# Tuning an antibody Fv against a halobacterial ester cyclase

The target was an ester cyclase from Halobacteria. Its site combined a glutamate-rich helical face, a small hydrophobic patch and neighbouring strands.

Target sequence: MASTQQEQREAAQEISEAFVEAYNTGDTSLIEPVVTDDFVCHHHGAGVELHGASEYAGRIKEMRGAFSEFKMAEDILVVEGDLAAAQFSWGGTHDGPFQGIDPTNESVHTSSLCLMRMDDGKLDEMWIYSDTPGMLEQLGLEPRFGED

Starting Fv: VH: QVQLQQSDAELVKPGASVKISCKASGYTPPLSFIHWAKQKPEQGLEWIGYIITLLGTAKYNEKFKGKATLTADKSSSTAYMQLNSLTSEDSAVYFCKRGRYDHWGQGTTLTVSS VL: DIQMTQSPASLSVSVGETVTITCRASENLITALAWYQQKQGKSPQLLVYAASRLADGVPSRFSGSGSGTQYSLKINSLQSEDFGSYYCQHFLSGRGTFGGGTRLEIK

All structures and binding outcomes here were computational estimates, and none was measured. Numbering runs sequentially along each chain rather than by an antibody scheme. Each variant was built on the best design so far, called the template.

## Tyrosine in place of heavy-chain His103, histidine in place of light-chain Ile30, isoleucine in place of light-chain Arg53

These changes were predicted to make a far looser binder than the template, and were dropped. In CDR-L1, Ile30 had rested against target Lys71, Met72, Ala73 and His109, while Arg53 in CDR-L2 met target Ile76 and His103 in CDR-H3 grazed target Glu10. The variant could not be placed reliably, leaving the cause unresolved.

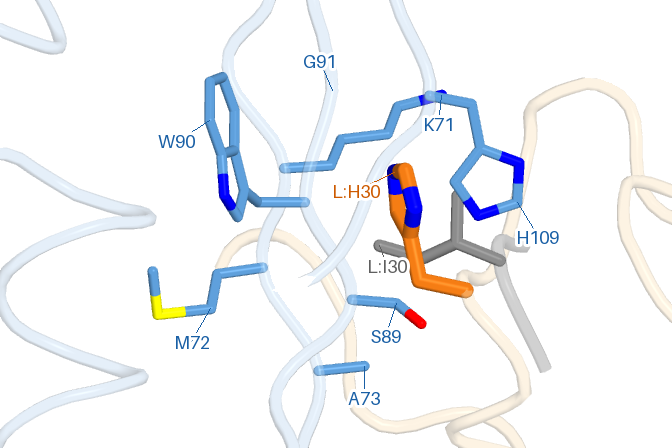
Histidine (orange) in place of light-chain Ile30 (gray), overlaid on the template's pose near target Lys71, Ala73 and His109 (blue). Each close-up shows one of several predicted models, with close polar atoms joined by dashes; a bond that most other predictions lack is treated as absent in the text.

## Isoleucine in place of light-chain Thr31

Judged against the template, this CDR-L1 change left predicted binding about the same, so threonine stayed. A hydrogen bond to target Asp75 gave way to packing, and heavy-chain Leu31 gained contact with target Glu14, perhaps offsetting the lost hydroxyl.

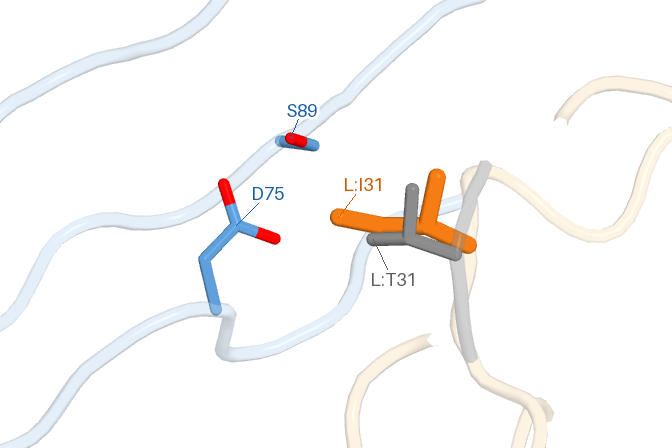
Isoleucine in place of light-chain Thr31, with target Asp75 and Ser89.

## Histidine in place of light-chain Arg53

Binding was expected to be on par with the template's, and arginine remained. Both side chains lay against target Ile76, suggesting that this contact did not need arginine's charge.

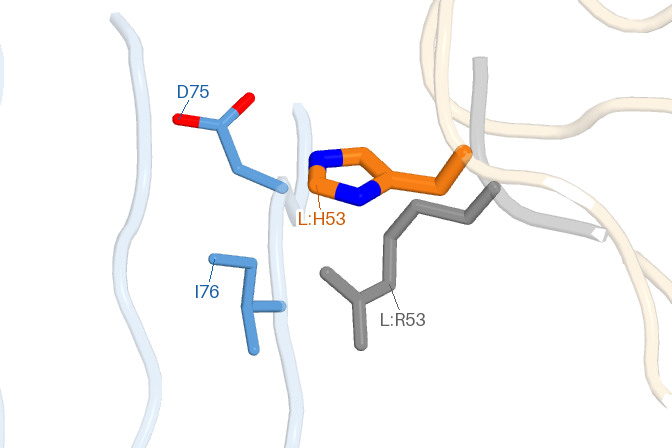
Histidine in place of light-chain Arg53, with target Asp75 and Ile76.

## Asparagine in place of heavy-chain Ser32

This CDR-H1 change made a tighter predicted binder, which became the template. Serine had only brushed target Glu14, whereas asparagine hydrogen-bonded to it through the backbone. Heavy-chain Leu31 added another backbone bond, and both it and heavy-chain Phe33 packed against Glu14.

Backbone amides are good partners for a carboxylate, so the loop may have settled around this glutamate. That apparently outweighed the packing lost by heavy-chain Pro29 and Phe33 against target Glu10 and Glu21, respectively.

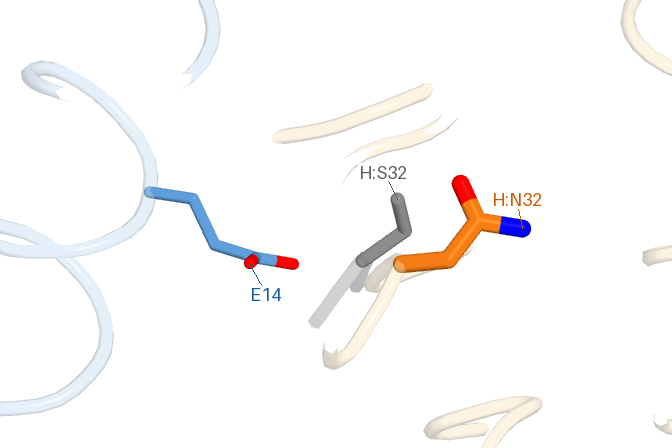
Asparagine in place of heavy-chain Ser32, with target Glu14.

## Serine in place of heavy-chain Tyr27, isoleucine in place of heavy-chain Leu31, leucine in place of light-chain Asn28

Together these greatly diminished modelled binding and were discarded. In CDR-H1, the small serine still reached target Glu7 but not Glu10. Isoleucine lost the backbone bond to target Glu14 and the packing against Pro33, while the light-chain leucine preserved a backbone bond to target Lys71. The heavy-chain losses looked the likelier cause, though no change was isolated.

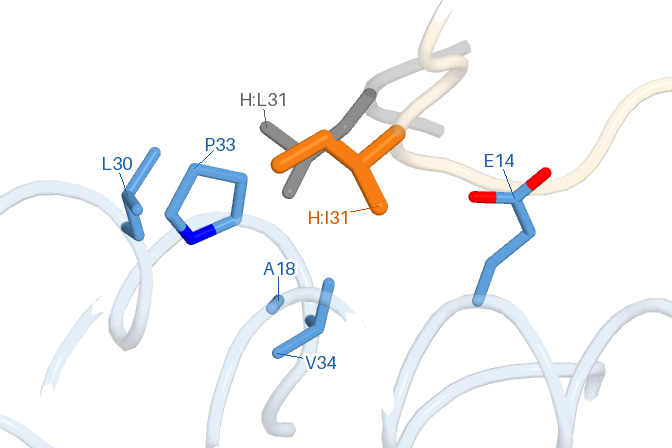
Isoleucine in place of heavy-chain Leu31, with target Glu14, Pro33 and Val34.

## Leucine in place of heavy-chain Asn32, phenylalanine in place of heavy-chain Leu55, serine in place of light-chain Ala32

Expected binding was far weaker, so the template stood. Phenylalanine in CDR-H2 reached target Pro33, and serine, like alanine, only skimmed target Ala73. However, leucine lost asparagine's backbone bond to target Glu14, and heavy-chain Arg98 and His103 lost their polar links to target Glu10. The extra packing seemingly could not compensate.

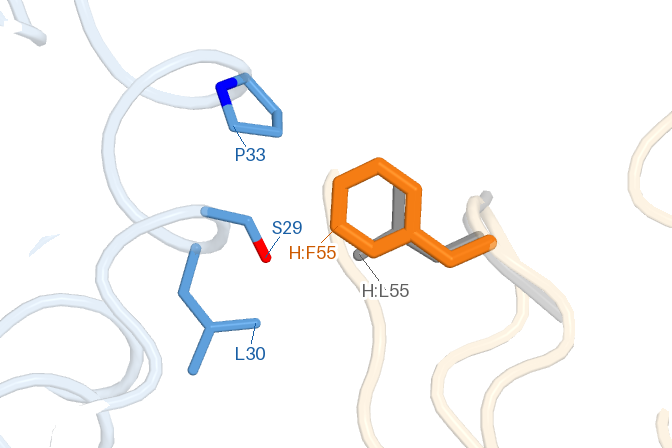
Phenylalanine in place of heavy-chain Leu55, with target Leu30 and Pro33.

## Alanine in place of heavy-chain Leu54

This CDR-H2 change was predicted to tighten binding and was carried forward. Leucine had leaned on target Pro33, whereas alanine made no lasting contact. The contacts did not explain the gain, although removing bulk might have eased the loop's fit.

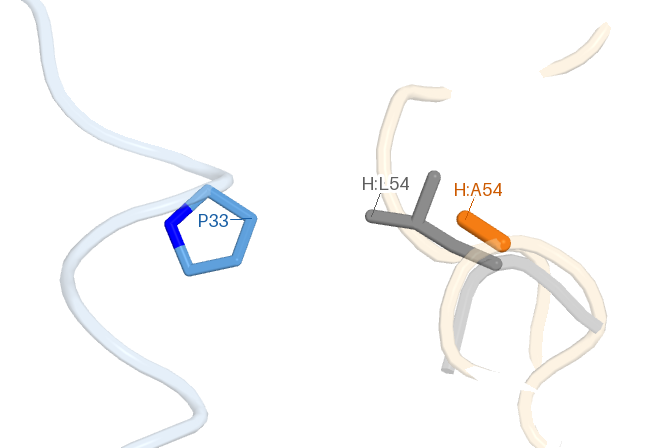
Alanine in place of heavy-chain Leu54, with target Pro33.

## Phenylalanine in place of heavy-chain Leu55, asparagine in place of light-chain Thr31, phenylalanine in place of light-chain Leu92

Against the template, this combination reduced computed binding and was not kept. The heavy-chain ring met target Pro33, and the CDR-L3 ring added target Asn24. Yet light-chain positions 31 and 28 lost their hydrogen bonds to target Asp75 and Lys71, and heavy-chain Pro30 left target Lys122. Those losses may have outweighed the aromatic packing.

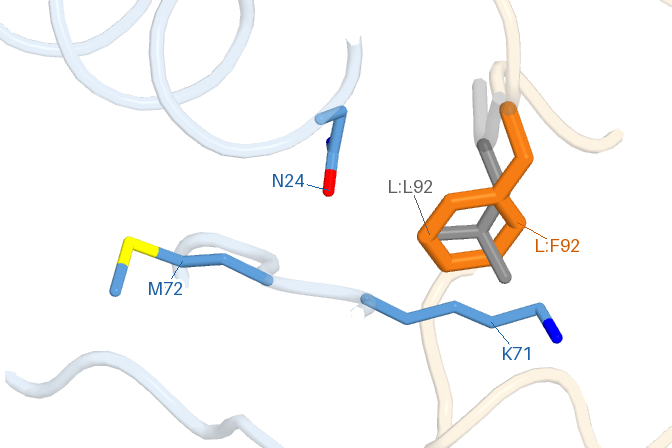
Phenylalanine in place of light-chain Leu92, with target Asn24 and Lys71.

## Isoleucine in place of heavy-chain Pro29

Binding was expected to be weaker than the template's, so proline stayed. Both residues packed against target Glu14, and the variant even gained contacts elsewhere. The cost may instead have come from CDR-H1 losing proline's backbone restraint.

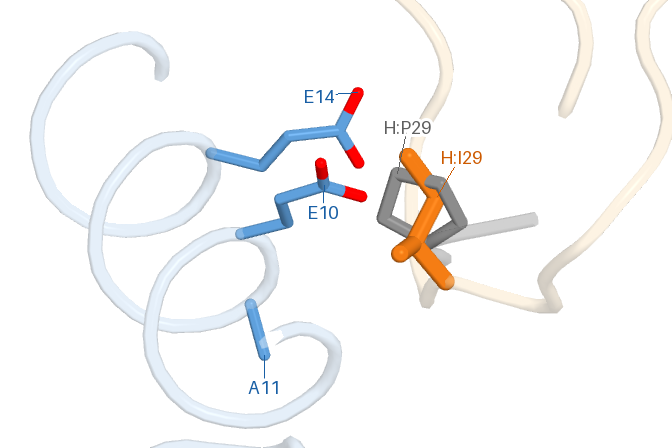
Isoleucine in place of heavy-chain Pro29, with target Glu10, Ala11 and Glu14.

## Valine in place of heavy-chain Leu31, glycine in place of heavy-chain Tyr50, threonine in place of light-chain Ala32

This variant was modelled as a far looser binder and set aside. Leu31 had spanned target Glu14, Pro33 and Val34, Tyr50 had hydrogen-bonded to target Glu21, and Ala32 had hardly reached the target. Shortening two contacting side chains plausibly hurt, but no dependable pose emerged to show it.

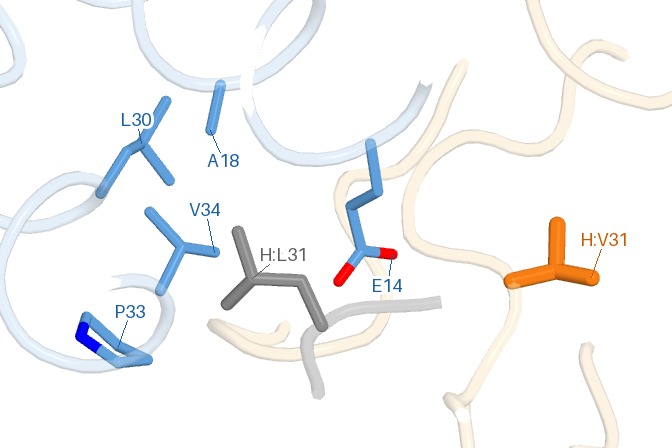
Valine in place of heavy-chain Leu31, overlaid on the template's pose near target Glu14, Pro33 and Val34.

## Glutamate in place of heavy-chain Asp102, leucine in place of light-chain Ile30, serine in place of light-chain Gly96

These changes improved predicted binding, and all three entered the template. Leucine, which branches farther from the backbone, kept isoleucine's contacts and added target Ser89. Neighbouring light-chain Thr31 gained a hydrogen bond to the backbone of target Glu74 and packing against Asp75. Neither CDR3 position held a steady target contact before or after. A closer CDR-L1 fit was plausible, but the credit belonged to the set.

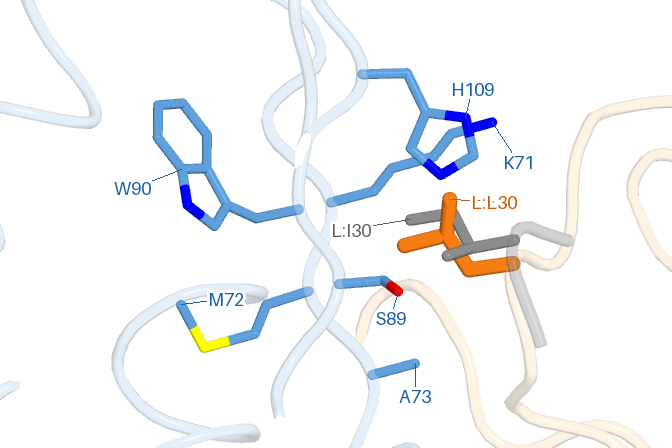
Leucine in place of light-chain Ile30, with target Lys71, Ala73, Ser89 and His109.

## Tyrosine in place of heavy-chain Asn32

Expected binding fell below the template's, and asparagine was retained. The backbone bond to target Glu14 survived, but heavy-chain Phe33 lost target Glu14 and Ala18, and heavy-chain Arg100 lost its bond to target Ser16. The bulky ring may have displaced its neighbours.

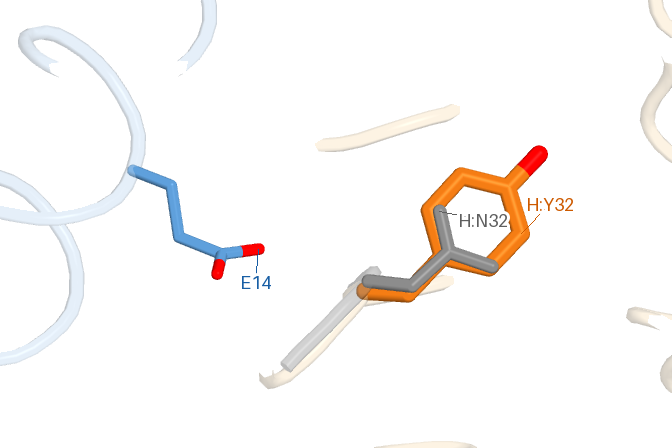
Tyrosine in place of heavy-chain Asn32, with target Glu14.

## Tyrosines in place of heavy-chain Pro29 and Phe33, histidine in place of heavy-chain Arg100

The prediction was a far looser binder, leaving the template unchanged. Tyr29 gained a hydrogen bond to target Glu10, but Tyr33 only grazed the helix where phenylalanine had packed. In CDR-H3, the shorter, mostly neutral histidine lost arginine's salt bridge to target Glu74 and its bond to Ser16. Any of the three could have contributed.

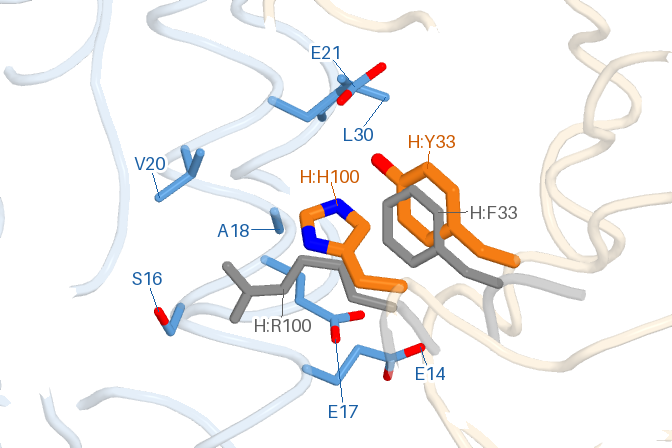
Histidine and tyrosine in place of heavy-chain Arg100 and Phe33, with target Glu14, Ser16, Glu17 and Ala18.

## Methionine in place of heavy-chain Arg100

This change conferred no clear difference in computed binding and was not adopted. Methionine gave up the links to target Glu74 and Ser16, and heavy-chain Phe33 lost some packing. However, methionine still lay against target Glu17 and added a backbone bond to it, suggesting that a long, flexible side chain could serve without a charge.

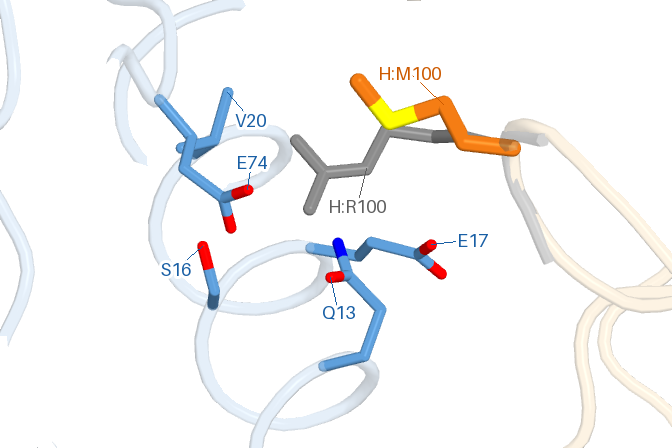
Methionine in place of heavy-chain Arg100, with target Ser16, Glu17 and Glu74.

## Arginine in place of heavy-chain Tyr50

Binding was expected to roughly match the template's, so tyrosine stayed in CDR-H2. Its hydrogen bond and packing with target Glu21 were exchanged for salt bridges from arginine and heavy-chain Lys59. The cost of stripping water from charged groups may have cancelled their benefit.

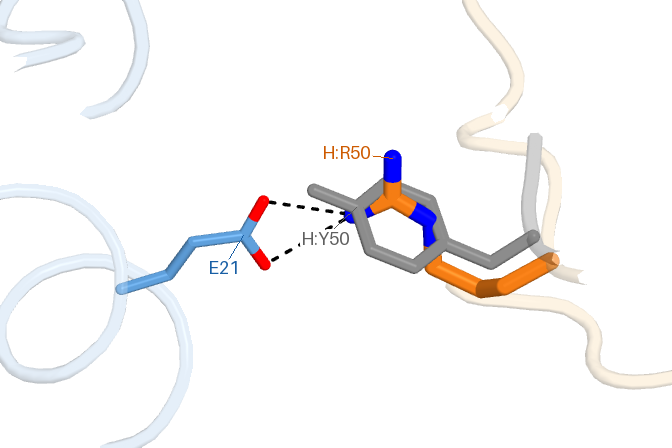
Arginine in place of heavy-chain Tyr50, with target Glu21.

## Valine in place of heavy-chain Pro29, aspartate in place of heavy-chain Asn32, valine in place of light-chain Arg53

These changes made predicted binding far looser and were dropped. Pro29 and Asn32 had both engaged target Glu14, and Arg53 had met target Ile76. Aspartate might have repelled the glutamate, but with three changes and no trustworthy pose, that remained conjecture.

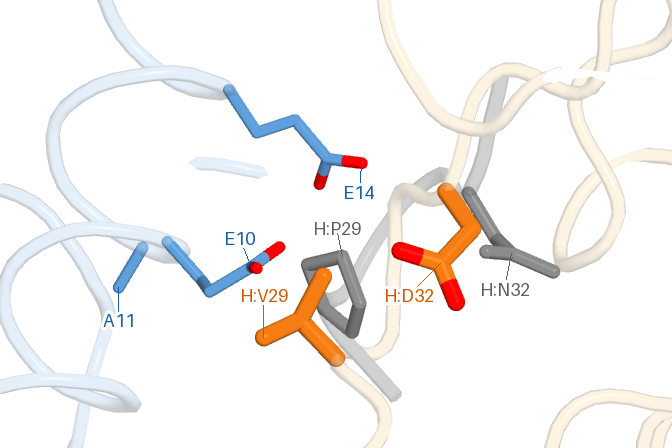
Valine and aspartate in place of heavy-chain Pro29 and Asn32, overlaid on the template's pose near target Glu10 and Glu14.

## Alanine in place of heavy-chain Pro29

Judged against the template, alanine diminished modelled binding and was not kept. It lost proline's contact with target Glu14. Since isoleucine had kept that contact and also fared worse, proline's effect on loop shape offered a shared explanation.

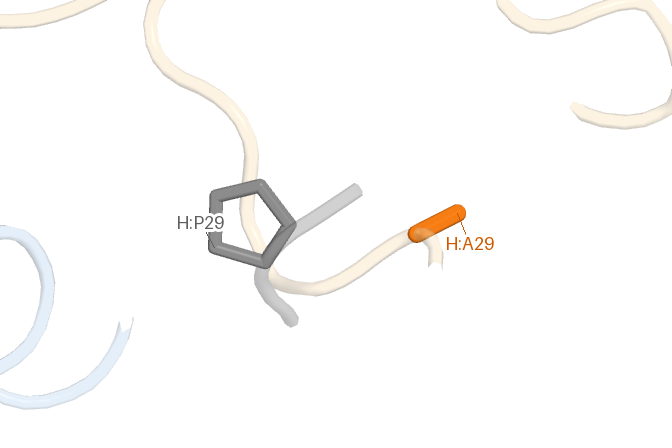
Alanine in place of heavy-chain Pro29, with the template overlaid on the new pose and no target residue near enough to draw.

## The final design

The best design carried asparagine, alanine and glutamate in place of heavy-chain Ser32, Leu54 and Asp102, with leucine and serine in place of light-chain Ile30 and Gly96. It was predicted to bind far better than the starting Fv, through a confidently modelled interface.

Final Fv: VH: QVQLQQSDAELVKPGASVKISCKASGYTPPLNFIHWAKQKPEQGLEWIGYIITALGTAKYNEKFKGKATLTADKSSSTAYMQLNSLTSEDSAVYFCKRGRYEHWGQGTTLTVSS VL: DIQMTQSPASLSVSVGETVTITCRASENLLTALAWYQQKQGKSPQLLVYAASRLADGVPSRFSGSGSGTQYSLKINSLQSEDFGSYYCQHFLSGRSTFGGGTRLEIK

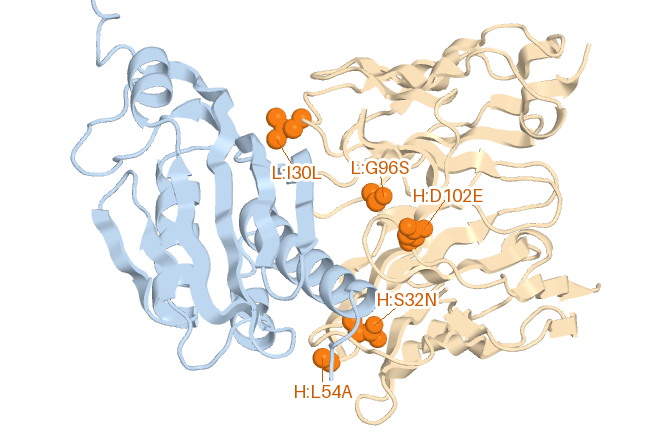
The final complex, with the target pale blue, the binder pale orange and the changed side chains as orange spheres.

## What this target wants from a binder

The predictions favored a CDR-H1 fitted around target Glu14, with heavy-chain Pro29 apparently shaping the loop, Leu31 and Asn32 offering backbone bonds, and Leu31 and Phe33 supplying hydrophobic packing. Other target glutamates took hydrogen-bonding or positive heavy-chain partners: Arg98 and His103 for Glu10, His35 for Glu17, and tyrosine or arginine at 50 for Glu21. Heavy-chain position 100 accepted arginine or methionine, and 54 did better with alanine than leucine.

Along the strands, the favored design set hydrophobic light-chain Leu30 beside Thr31, which hydrogen-bonded to target Glu74 and Asp75, although isoleucine had been tolerated at 31.

The predictions argued against replacing heavy-chain Pro29 or putting a bulky ring at heavy-chain 32. Less certainly, because the changes came in groups, they also discouraged an acid at that position, beta-branching at heavy-chain 31, and aromatic packing gained at the expense of hydrogen bonds.